Binding determinants of a nanobody against a Gemmata TIGR03067 domain-containing protein

Target, the TIGR03067 domain-containing protein from Gemmata: MRIPLLTVLTTIALVLAPARGADETTEKELKRFQGEWKVVELTKDGETRKRDKLKDQAWSFKGDKLVPLDNKDDVATIKIDPSKKPAALDIIDKSGDRVESIYKFTGDDKLTICGQTDGKRPTEFAAKKGSGAMLFVLERVKK

Starting nanobody, numbered sequentially like the target: QVQLQESGGGLVQPGGSLRLSCAASGTTISNSIMGWYRQAPGKERELVASIASRGRTKYAESVEGRFTISRDNVKNTLYLQMNSLKPEDTAMYYCRDYWGLSWGQGTQVTVSS

All structures and binding outcomes here were computed, and none was tested by experiment.

1. The S32Y, W99L, L101S variant was predicted to outperform the starting design and became the incumbent. In CDR1, Ser32 had hydrogen-bonded to target Lys44, whereas Tyr32 lay against Lys44, Gly132 and Met134 and hydrogen-bonded to Asp45. In CDR3, Leu99 kept the tryptophan's hydrophobic contacts with target Trp59, Ile91 and Phe136, adding Pro68 but losing Val99, Thr117 and Met134. Ser101 gave up most of the leucine's packing around target Leu42 and Gln57. No substitution could be credited alone.

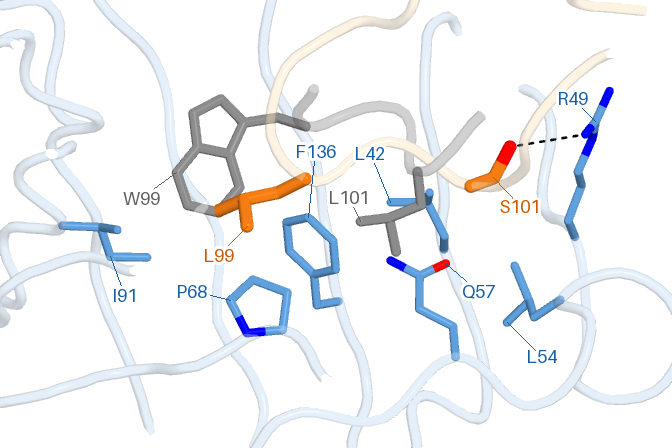
W99L and L101S near target Leu42, Gln57, Pro68, Ile91 and Phe136, with old side chains gray, new ones orange and target residues blue. Only one of the repeated predictions is pictured each time, with dashes for its possible hydrogen bonds; only those that persist from model to model count as bonds in the text.

2. Carrying K58Y, the modelled complex appeared more stable than the incumbent and replaced it. This CDR2 lysine had rested against target Ser95, and tyrosine reached Lys94 as well, although that contact did not persist in later models. The ring probably offered a broader surface to this target loop while removing a positive charge near Lys94.

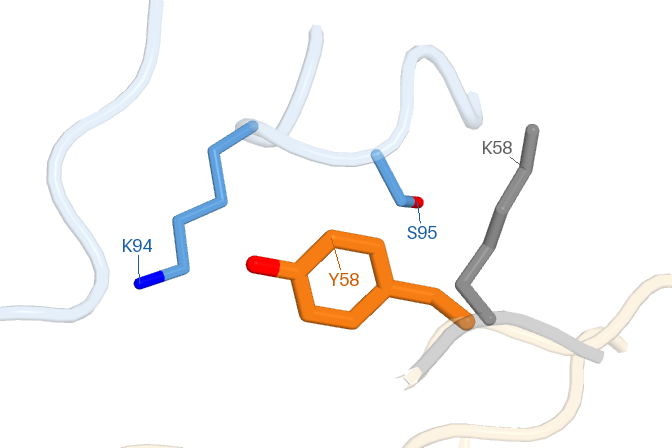
K58Y beside target Lys94 and Ser95.

3. The predicted effect of Y32I, S53N and S101Y on binding was strongly unfavorable, and the incumbent stayed. The substitutions removed the CDR1 ring, replaced a CDR2 serine that hydrogen-bonded to target Thr117 and Asp118, and added bulk near target Leu42 and Gln57. The variant could not be placed reliably, so its contacts could not identify the cause.

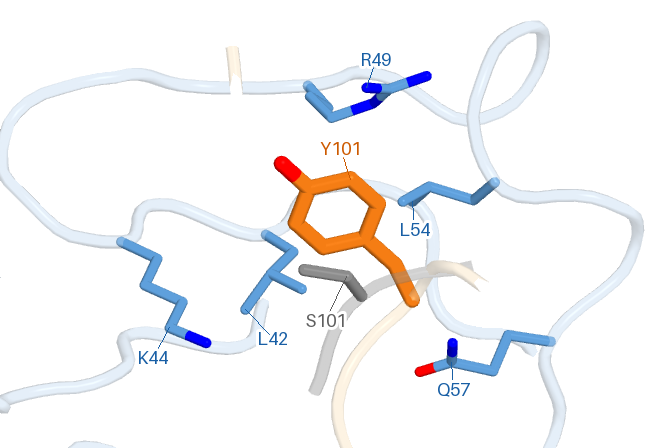
S101Y with target Leu42, Lys44, Arg49, Leu54 and Gln57.

4. The Y98F, S101G variant's computed binding surpassed the incumbent's, and both CDR3 substitutions were carried forward. Phe98 retained the tyrosine's contacts with target Asp74, Asp93 and Val99 and added Ile91, whose nonpolar side chain plausibly suited a ring without a hydroxyl. Ser101 had only grazed the target, but Gly101 formed a backbone hydrogen bond to target Gln57, perhaps through greater flexibility. Binder Arg96 also gained a salt bridge to target Asp74.

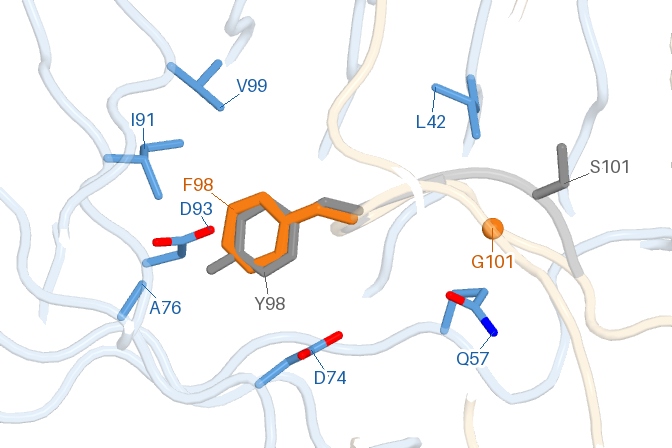
Y98F and S101G with target Gln57, Asp74, Ile91, Asp93 and Val99.

5. With F98M and L99V, the predicted complex appeared far less stable than the incumbent, and no trustworthy pose emerged. Binder Phe98 and Leu99 had both touched target Ile91, with the leucine also reaching Trp59, Pro68 and Phe136. Both replacements were hydrophobic too, suggesting that shape and reach mattered here.

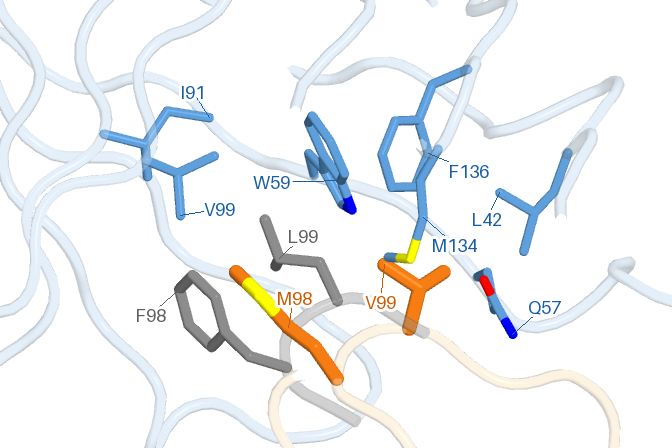
F98M and L99V with target Trp59, Ile91, Val99 and Phe136.

6. Together, N31G, F98M and S102Y had a strongly adverse predicted effect on binding. Gly31 in CDR1 exchanged contact with target Gly132 for a backbone hydrogen bond to Thr117. In CDR3, Tyr102 leaned on target Arg49, giving up the serine's hydrogen bond to the Lys53 backbone. Met98 lost target Ile91 and Val99 and only brushed Asp74 and Asp93. The flexible chain seemed a poor substitute for the ring, though its share of the loss was not isolated.

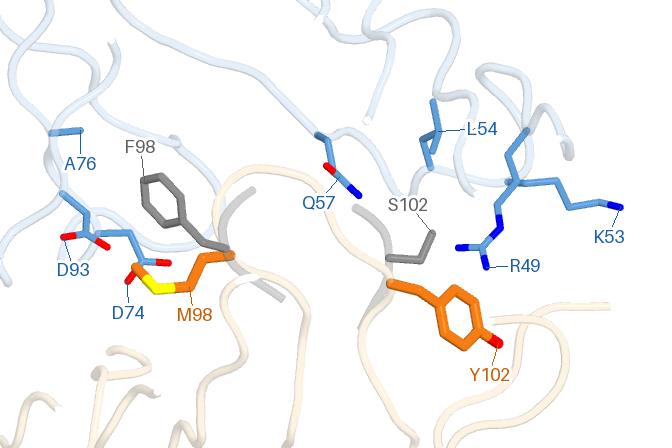
F98M and S102Y with target Arg49, Lys53, Asp74 and Asp93.

7. The R56Q, D97L variant was expected to bind less well than the incumbent. Arg56 in CDR2 had formed a salt bridge with target Asp97 and a hydrogen bond to the Ser95 backbone, and glutamine kept neither. The binder's own Asp97, in CDR3, had paired with target Lys44, whereas leucine made only packing contacts with Lys44 and Met134. New hydrogen bonds to target Thr117 elsewhere apparently did not compensate for the lost charge pairs.

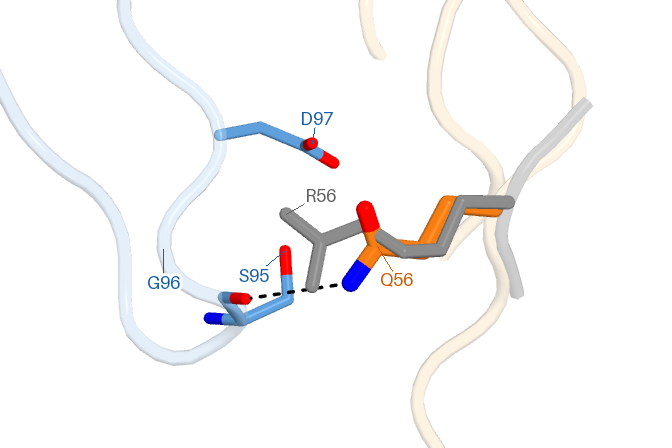
R56Q near target Ser95, Gly96 and Asp97.

8. Bearing Y32W, F98R and S102D, the modelled complex looked much less stable than the incumbent. Trp32 added target Ala133 but lost the hydrogen bond to Asp45. Arg98 formed salt bridges with target Asp74 and Asp93 while abandoning Ile91 and Val99. Asp102 traded the target's Lys53 backbone for a salt bridge with Arg49, and binder Val2 lost its hold on target Glu47 and Arg49. Exposed charge pairs, which compete with water, may have been worth less than the packing and hydrogen bonds surrendered.

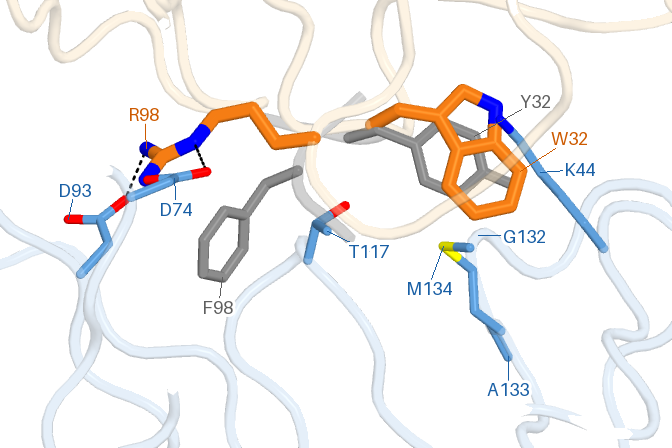
Y32W and F98R with target Lys44, Asp74, Asp93, Ala133 and Met134.

9. For Y58W with L99V, the computed effect on binding was sharply negative. Trp58 kept target Ser95 and reached Lys94, but binder Val99 lost target Ile91 and scarcely met Trp59, Pro68 and Phe136. Valine, one carbon shorter than leucine, probably could not reach far enough into this hydrophobic patch, although it was never tested alone.

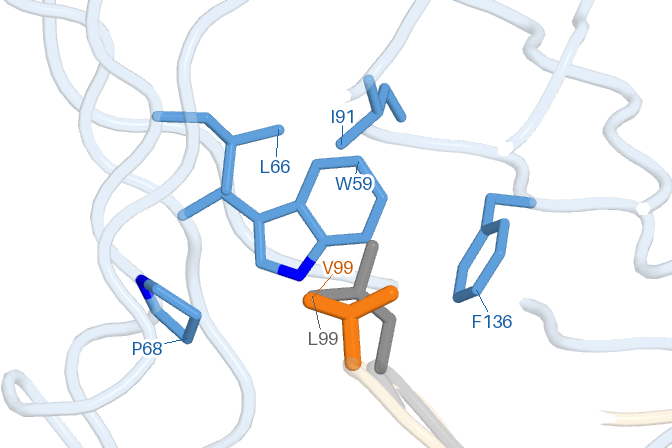
L99V facing target Trp59, Leu66, Pro68, Ile91 and Phe136.

10. The A52L, G100K variant's predicted binding fell far below the incumbent's. Both original residues were small and made only glancing contact, Ala52 in CDR2 with target Asp97 and Gly100 in CDR3 with target Leu42, Arg49 and Met134. Crowding, or repulsion between the new lysine and target Arg49, was conceivable, but the pose was too uncertain to tell.

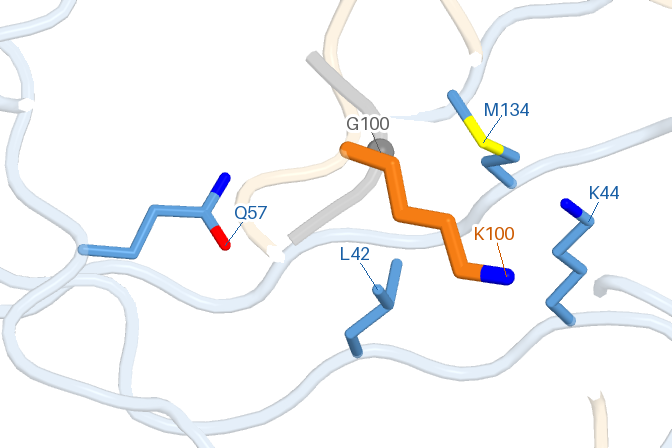
G100K near target Leu42, Lys44, Gln57 and Met134.

11. With Y32R and L99Y, the computed complex appeared far less stable than the incumbent and had no dependable pose. Arginine would have replaced a ring with a positive charge beside target Lys44, and tyrosine would have brought a hydroxyl to the hydrophobic patch around target Ile91 and Phe136. Size alone was a doubtful explanation at binder position 99, which had originally held tryptophan.

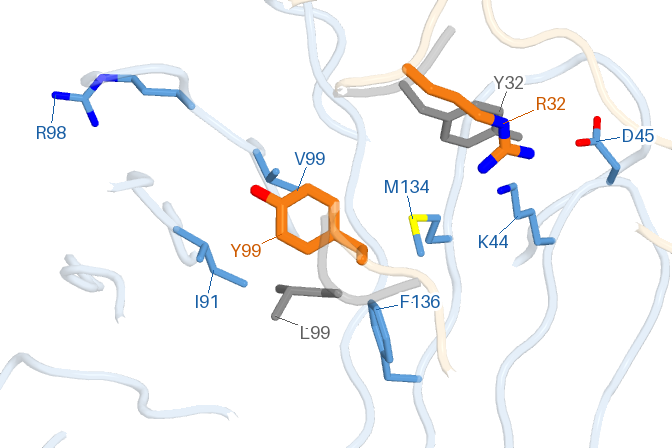
Y32R and L99Y laid onto the earlier design's pose, with target Lys44, Asp45, Ile91, Met134 and Phe136.

12. The combination of Y32D, A52Y and R56D was predicted to be highly unfavorable for binding. No reliable placement was found, leaving the reasons speculative. Asp32 removed the ring that had covered target Gly132 and Met134, Tyr52 added bulk near target Asp97, and Asp56 put a like charge where arginine had paired with that same aspartate.

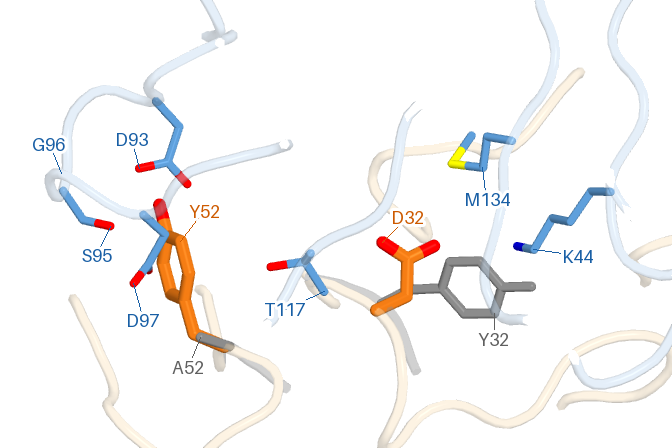
Y32D and A52Y laid onto the earlier design's pose, with target Lys44, Asp93, Asp97 and Met134.

13. The Y32W, Y58L variant was predicted to underperform the incumbent. Trp32 kept the tyrosine's packing and added target Ala133 but lost the hydrogen bond to Asp45, while Leu58 touched target Lys94 and Ser95. Binder Val2 lost its packing against target Glu47, and hydrogen bonds to Thr117 appeared elsewhere. These mixed changes did not clearly explain the decline.

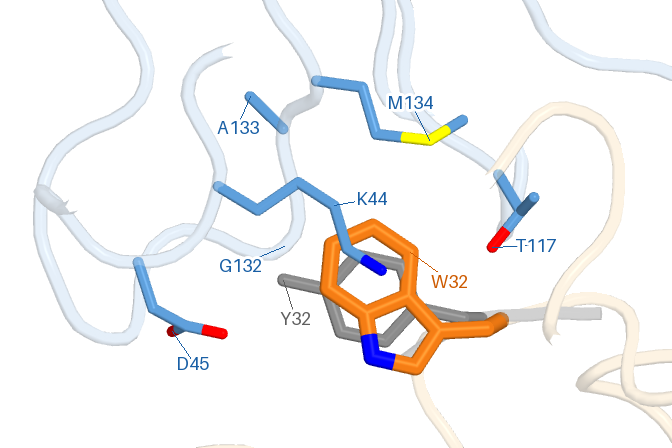
Y32W with target Lys44, Asp45, Gly132, Ala133 and Met134.

14. Carrying Y32F, the modelled complex appeared about as stable as the incumbent, which was retained. Phenylalanine preserved the contacts with target Lys44, Gly132 and Met134 but could not hydrogen-bond to Asp45. That bond therefore seemed dispensable, and its loss was unlikely to explain the Trp32 variants' results.

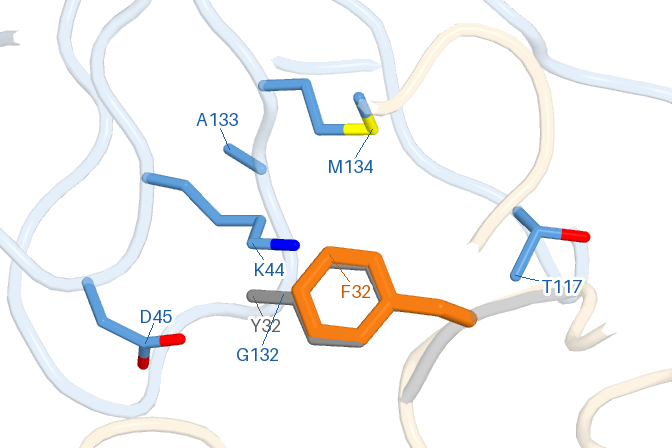
Y32F with target Lys44, Asp45, Gly132 and Met134.

15. The predicted effect of F98H on binding was strongly unfavorable, so the incumbent stood. His98 lost target Ile91 and Val99 and only skimmed Asp74, Asp93 and Met134. Binder Leu99 also lost target Ile91, and binder Arg96 lost its salt bridge to target Asp74. This lone substitution suggested that a larger, less polar ring both supplied packing and held neighboring CDR3 residues in place.

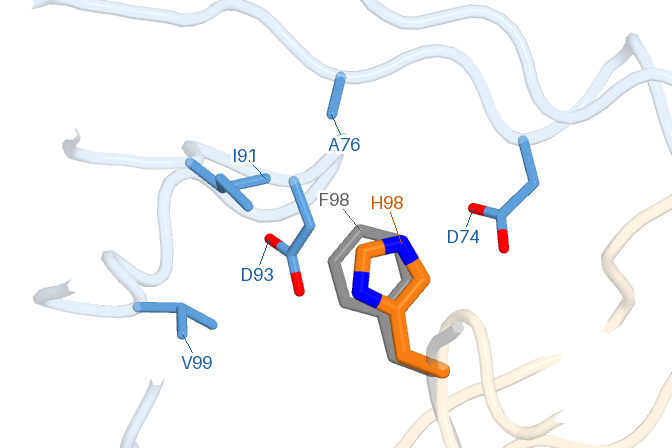
F98H with target Asp74, Ala76, Ile91, Asp93 and Val99.

The best design overall was variant 4, which differed from the start by S32Y, K58Y, Y98F, W99L and L101G. Its interface was modelled with confidence, and its predicted binding was far better than the starting nanobody's.

Final sequence: QVQLQESGGGLVQPGGSLRLSCAASGTTISNYIMGWYRQAPGKERELVASIASRGRTYYAESVEGRFTISRDNVKNTLYLQMNSLKPEDTAMYYCRDFLGGSWGQGTQVTVSS

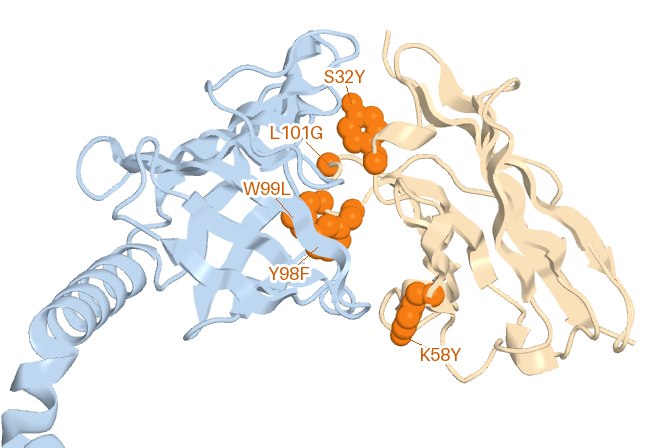
The whole final complex, with the target pale blue, the binder pale orange and side chains that differ from the start as orange spheres.

The predictions favored a hydrophobic CDR3 core, with Phe98 against target Ile91 and Val99, and Leu99 reaching target Trp59, Pro68, Ile91 and Phe136. Around it, they favored tyrosine or phenylalanine at binder position 32 over target Lys44 and Met134, tyrosine at 58 beside target Ser95, and glycine at 101 near target Gln57. The best design also kept complementary charges, pairing binder Arg54 with target Asp118, Arg56 with Asp97, Arg96 with Asp70 and Asp74, and Asp97 with Lys44.

The clearest substitution to avoid was histidine at binder position 98. On weaker evidence from combined substitutions, the predictions also disfavored methionine or arginine at 98, valine or tyrosine at 99, charged residues at 32, bulk at 52 and 100, and loss of the salt bridges made by binder Arg56 and Asp97.